Point mutations in a nanobody against a ribosome-associated protein

The target, a ribosome-associated protein from Oscillospiraceae or one domain of it: MQKIKVPIRTEYIKMDSLLKFAGVADTGGMAKEIIEQGEVTLDGETVVQRGKKVRPGMTVQVGLDVLIEVTSA

The starting binder, a nanobody: QVQLQESGGGLVQAGGSLRLSCAASGSTSDIFRMGWYRQAPGKQRELVAAILSDGSTLYANSVKGRFTISRDNAANTVYLQMNSLKPEDTAVYYCNVKRPYDPENPDGYWGQGTQVTVSS

The site spans the target's strand from Gln2 to Ile8, the loop after it, a helix bearing Lys20 and Phe21, and nearby loop residues such as Gly23 and Ala73. Numbering is sequential along each chain, not by an antibody scheme. All structures and binding effects here are computed, not measured. Each mutant is made from, and compared with, the best binder so far, called the parent sequence.

Which binds more tightly, the p.Pro106Leu mutant or the parent sequence?

Result: Neither; they are predicted to be about equivalent. In CDR3, leucine only grazes target Phe21, as proline does. A new salt bridge from binder Asp102 to target Arg9 brings no evident benefit. Proline stays.

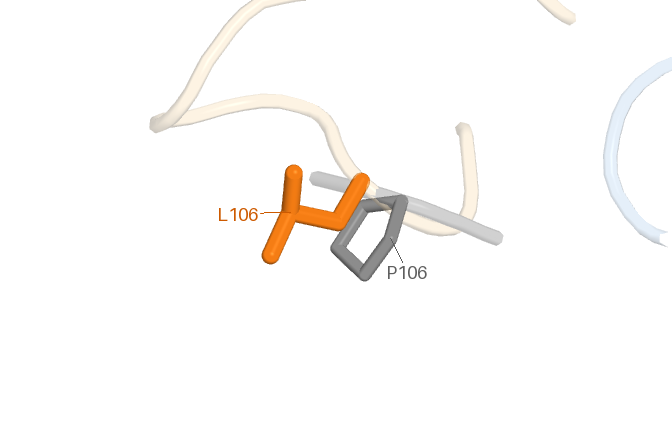
The p.Pro106Leu site, with no target residue near enough to draw; close-ups show old side chains gray, new ones orange and target residues blue. Throughout, dashed lines are the polar contacts of just the one model drawn; the discussion ignores those that don't recur across predictions.

Is the p.Phe32Leu mutant a stronger binder than the parent sequence?

Result: No, it is predicted to be far weaker. The CDR1 phenylalanine rests against target Pro7 and Phe21, whereas the mutant cannot be placed reliably. Those two rings probably need a broad, flat partner, so phenylalanine stays.

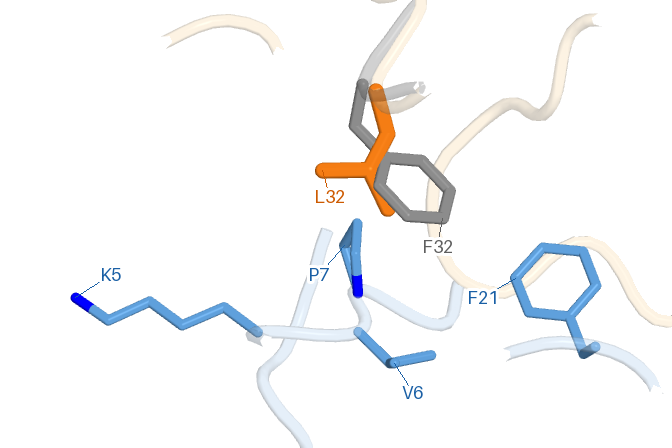
The p.Phe32Leu mutant laid onto the earlier pose, with target Pro7 and Phe21.

Is p.Leu52Ile an improvement or a regression?

Result: Neither; predicted binding is on par. Leucine in CDR2 brushes target Ile4, and isoleucine makes no lasting contact. So light a touch seems to contribute little. The parent sequence is unchanged.

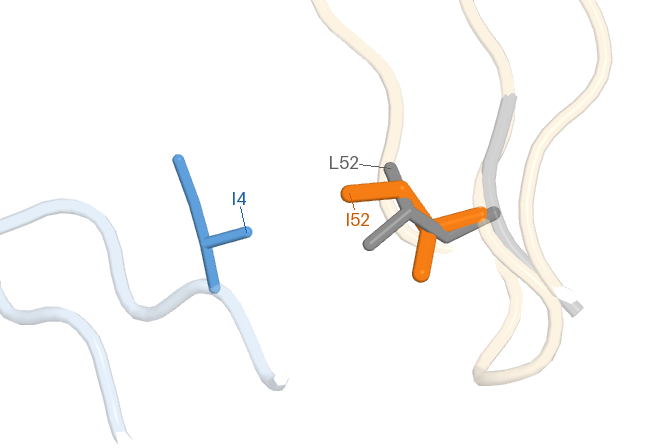
The p.Leu52Ile mutation beside target Ile4.

Is p.Thr57Ser worth pursuing?

Result: Not for binding, which is predicted to stay about the same. This CDR2 threonine just reaches target Gln2, while serine, a methyl group smaller, has no consistent partner. The methyl looks dispensable, but the mutation is not adopted.

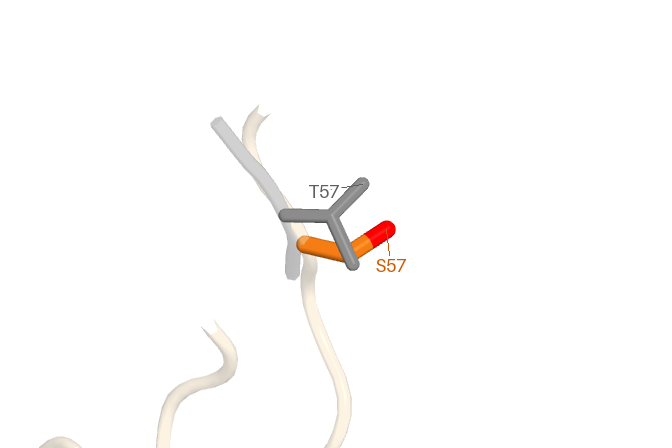
The p.Thr57Ser site, with no target residue near enough to draw.

Does p.Pro100Leu improve recognition of the target?

Result: No, predicted recognition worsens sharply. Proline in CDR3 nestles against target Pro7, Arg9 and Ala73; with leucine, no dependable binding arrangement emerges. Proline's ring restricts the backbone and may hold the loop in shape. It is retained.

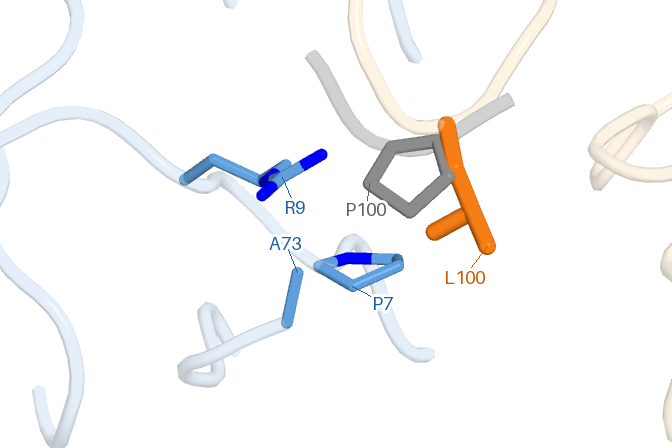
The p.Pro100Leu mutation with target Pro7, Arg9 and Ala73.

How does p.Pro100Ile change binding?

Result: It erodes predicted binding. Proline's contacts with target Pro7, Arg9 and Ala73 again give way to an uncertain placement. Branching nearer the backbone apparently cannot stand in for the ring, and proline stays.

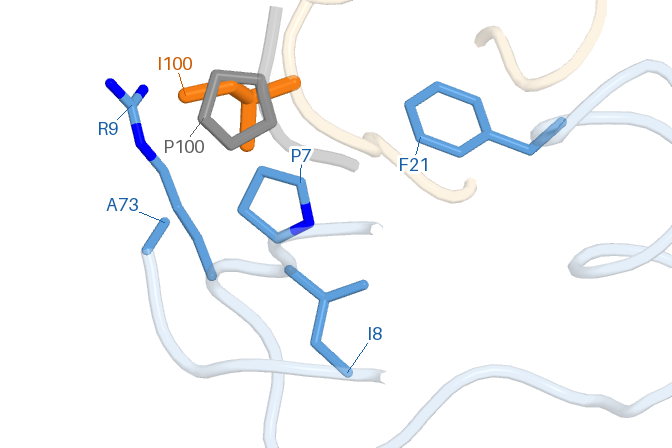
The p.Pro100Ile mutation near target Pro7, Arg9 and Ala73.

Which binds more tightly, the p.Leu58Met mutant or the parent sequence?

Result: The mutant, by prediction. Leucine in CDR2 lies against target Gln2, and methionine keeps that contact while adding Ile4. Its longer, flexible chain probably reaches hydrophobic surface that leucine misses. This mutant becomes the parent sequence.

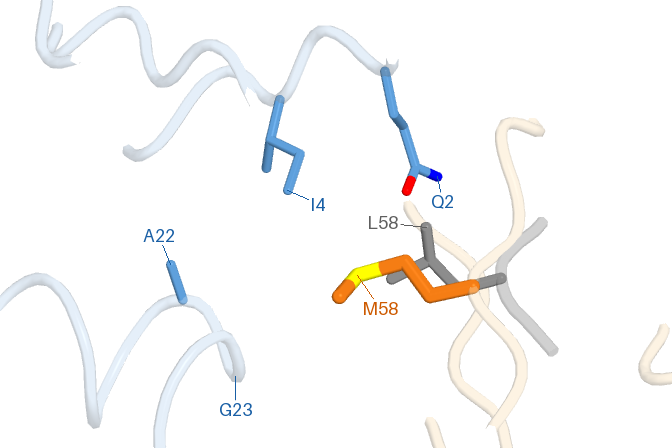
The p.Leu58Met mutation with target Gln2, Ile4, Ala22 and Gly23.

Is the p.Pro106Glu mutant a stronger binder than the parent sequence?

Result: Yes, it is predicted to be stronger. Proline grazes only target Phe21, whereas glutamate also skims Ser17 and Lys20. A hydrogen bond from binder Arg33 to the backbone of target Phe21 is lost. Negative charge near Lys20 may explain the gain, although glutamate forms no salt bridge. The mutation is carried forward.

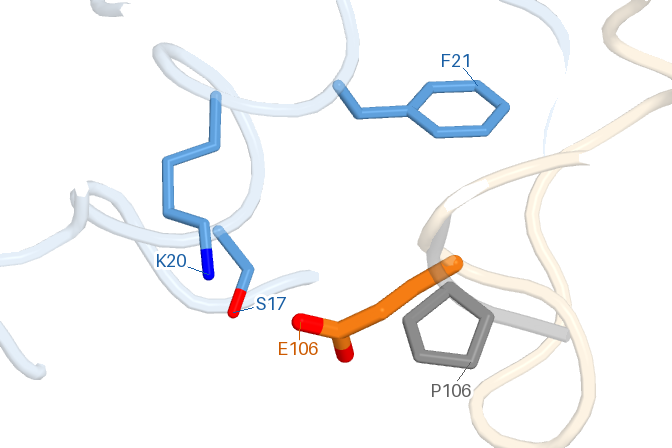
The p.Pro106Glu mutation with target Ser17, Lys20 and Phe21.

Is p.Tyr101Leu an improvement or a regression?

Result: A large predicted regression. This CDR3 tyrosine makes backbone-to-backbone hydrogen bonds with target Pro7 and Arg9 and sits against Ile8, Thr10, Ile13 and Phe21. Leucine preserves all of these except the Thr10 contact. The larger aromatic side chain probably fills the space better, and it stays.

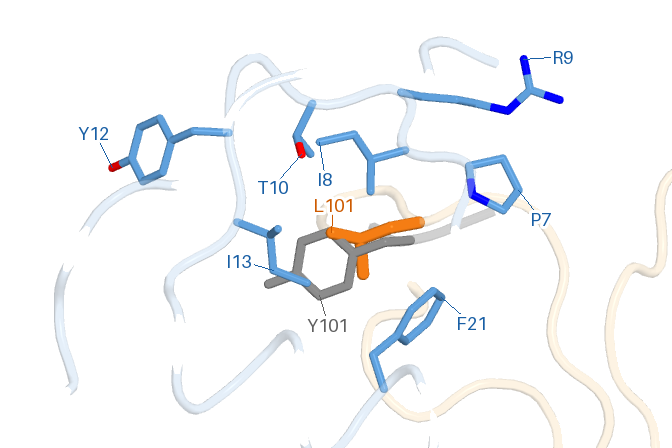
The p.Tyr101Leu mutation among target Ile8, Thr10, Ile13 and Phe21.

Is p.Arg99Ser worth pursuing?

Result: No, it is predicted to bind far worse. The CDR3 arginine lies near target Arg9, so removing its positive charge might be expected to ease repulsion. Yet the serine mutant has no reliable placement. The long side chain may support the loop, and it is kept.

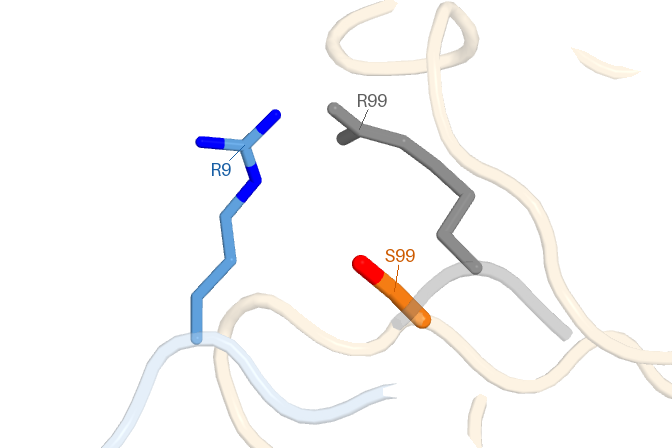
The p.Arg99Ser mutation near target Arg9.

Does p.Arg99Tyr improve recognition of the target?

Result: No, predicted recognition is essentially unaffected. Tyrosine removes the like-charge pairing and lightly touches target Arg9 and Phe21, while binder Arg33 gains a hydrogen bond to the backbone of target Ala22. Taken with serine, this suggests that size matters more than charge here. Arginine remains.

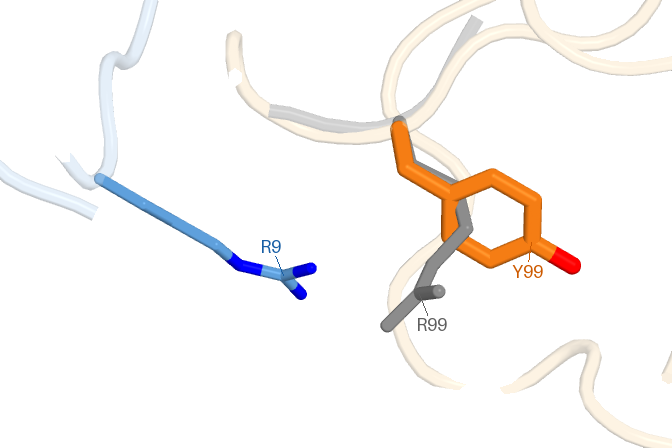
The p.Arg99Tyr mutation near target Arg9.

How does p.Phe32Tyr change binding?

Result: It leaves predicted binding about as it is. Tyrosine rests on target Pro7 and Phe21 just as phenylalanine does. Given the loss with leucine, the aromatic ring seems to be what counts. The parent sequence keeps phenylalanine.

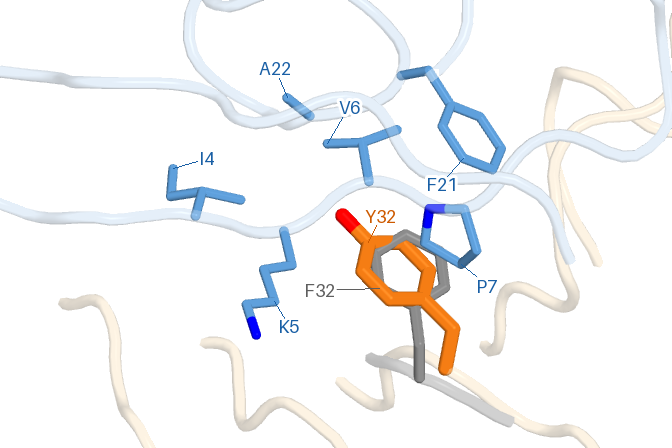
The p.Phe32Tyr mutation with target Val6, Pro7 and Phe21.

Which binds more tightly, the p.Glu106Tyr mutant or the parent sequence?

Result: The parent sequence, by prediction, so glutamate stays. Tyrosine presses against target Ser17, Lys20 and Phe21, which glutamate only skims. As with leucine earlier, neutral bulk brings no gain, which supports the inference that glutamate helps through its charge.

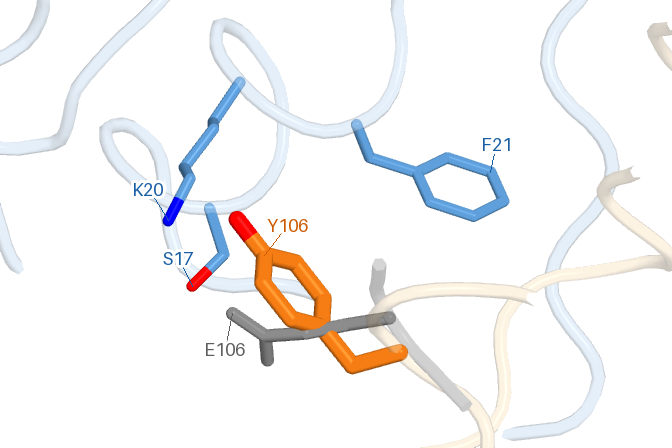
The p.Glu106Tyr mutation with target Ser17, Lys20 and Phe21.

Is the p.Pro100Trp mutant a stronger binder than the parent sequence?

Result: No, it is predicted to be much weaker. Tryptophan meets the same target residues as proline, Pro7, Arg9 and Ala73, and binder Lys98 gains a hydrogen bond to the backbone of target Lys20. These contacts do not explain the loss. All three replacements point to a need for proline's compact, rigid shape, and it stays.

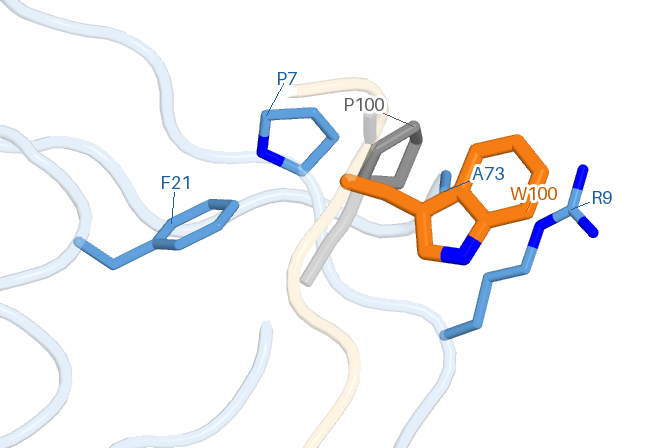
The p.Pro100Trp mutation with target Pro7, Arg9, Phe21 and Ala73.

Is p.Lys98Arg an improvement or a regression?

Result: A predicted regression, so lysine is kept. Both side chains lie against target Phe21 from this CDR3 position, and arginine adds hydrogen bonds to the backbone of Lys20 and Phe21. The contacts leave the decline unexplained, though arginine's broader tip may fit less comfortably.

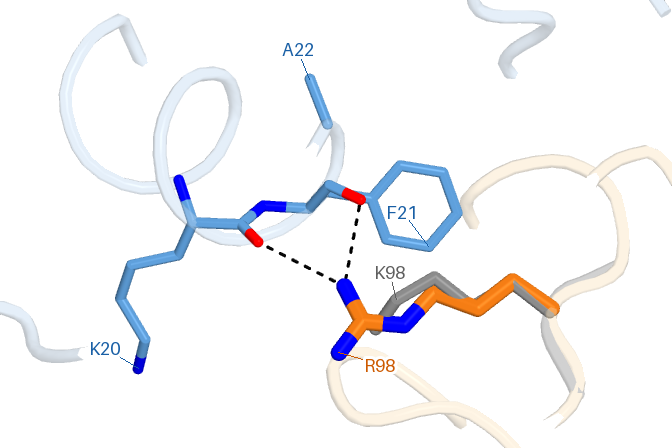
The p.Lys98Arg mutation with target Lys20, Phe21 and Ala22.

Is p.Arg33Trp worth pursuing?

Result: Yes, it is predicted to bind far better. In the parent sequence, this CDR1 arginine only brushes target Phe21, Ala22 and Gly23, whereas tryptophan settles onto Ala22 and Gly23. Binder framework residue Leu47 also gains contact with target Gly23 and a backbone hydrogen bond to Asp26. Such small target residues probably leave room for a flat ring to lie close to the main chain. This mutant becomes the parent sequence.

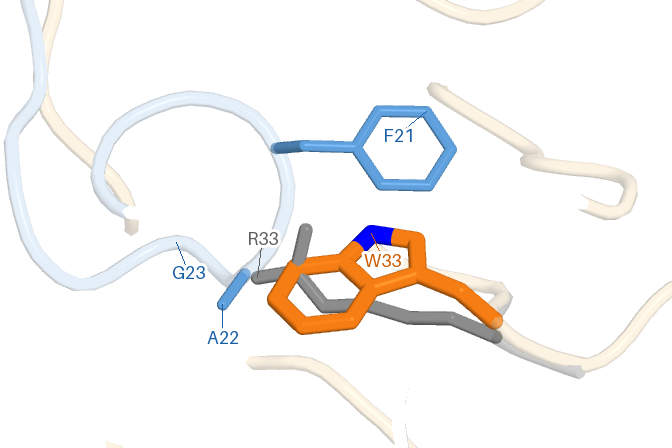
The p.Arg33Trp mutation with target Phe21, Ala22 and Gly23.

Does p.Leu52Asp improve recognition of the target?

Result: No, predicted recognition worsens. Leucine now sits against target Ile4; aspartate does too, and hydrogen-bonds to the backbone of Lys5. Binder Asp54 gains a salt bridge with target Lys5, and binder Met58 and Tyr59 gain contacts with target Val66 and Gln2, respectively. However, binder Trp33 loses target Gly23, and binder Leu47 loses its bond to target Asp26. A charge beside hydrophobic Ile4 may shift the nanobody away from those contacts. Leucine stays.

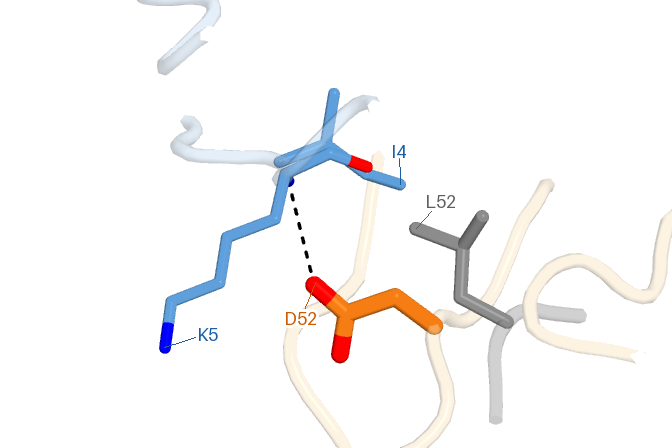
The p.Leu52Asp mutation with target Ile4 and Lys5.

How does p.Ser53Thr change binding?

Result: It leaves predicted binding much the same. Neither side chain holds a contact with the target from this CDR2 position, so the added methyl presumably has nothing to engage. Serine is retained.

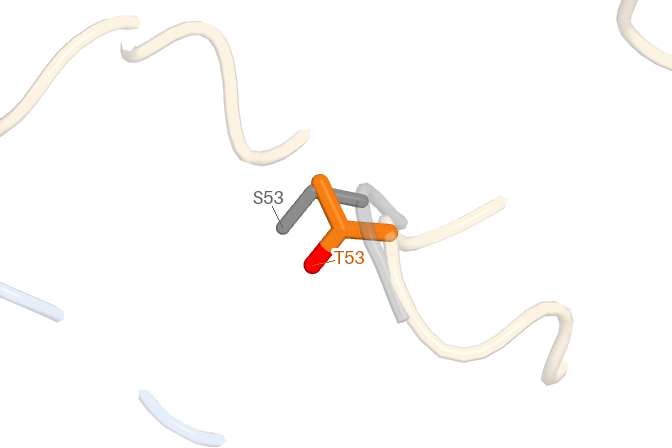
The p.Ser53Thr site, with no target residue near enough to draw.

The best design combines p.Leu58Met, p.Pro106Glu and p.Arg33Trp. It is predicted to bind far better than the starting nanobody, with a confidently modelled interface.

Its sequence: QVQLQESGGGLVQAGGSLRLSCAASGSTSDIFWMGWYRQAPGKQRELVAAILSDGSTMYANSVKGRFTISRDNAANTVYLQMNSLKPEDTAVYYCNVKRPYDPENEDGYWGQGTQVTVSS

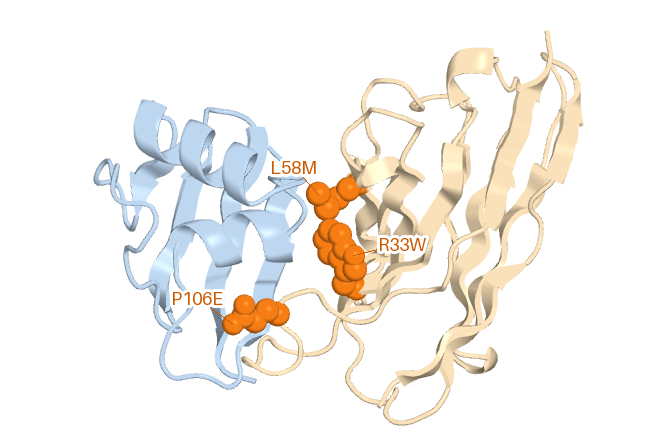
The final complex, with the target pale blue, the binder pale orange and side chains that differ from the start as orange spheres.

For this target, the predictions favor a core of rings around its Pro7 and Phe21. The binder does best with an aromatic residue at 32, proline at 100 and tyrosine at 101, whose backbone pairs with target Pro7 and Arg9. Around that core, they favor tryptophan at 33 over target Ala22 and Gly23, methionine at 58 reaching target Ile4, and glutamate at 106 near target Lys20. Position 98 prefers lysine to arginine, and 99 appears to need a large side chain. Salt bridges from binder Asp30 to target Arg9 and from binder Asp107 to target Lys20 appear in both the starting and final models, but their value is untested.

Conservative changes at binder positions 52, 53 and 57 make little predicted difference. The predictions argue against leucine at 32 or 101, replacing proline at 100, serine at 99, aspartate at 52 and tyrosine in place of glutamate at 106. They also caution against judging a mutation by added contacts alone, since several mutants gain hydrogen bonds or closer packing and are still predicted to bind less well.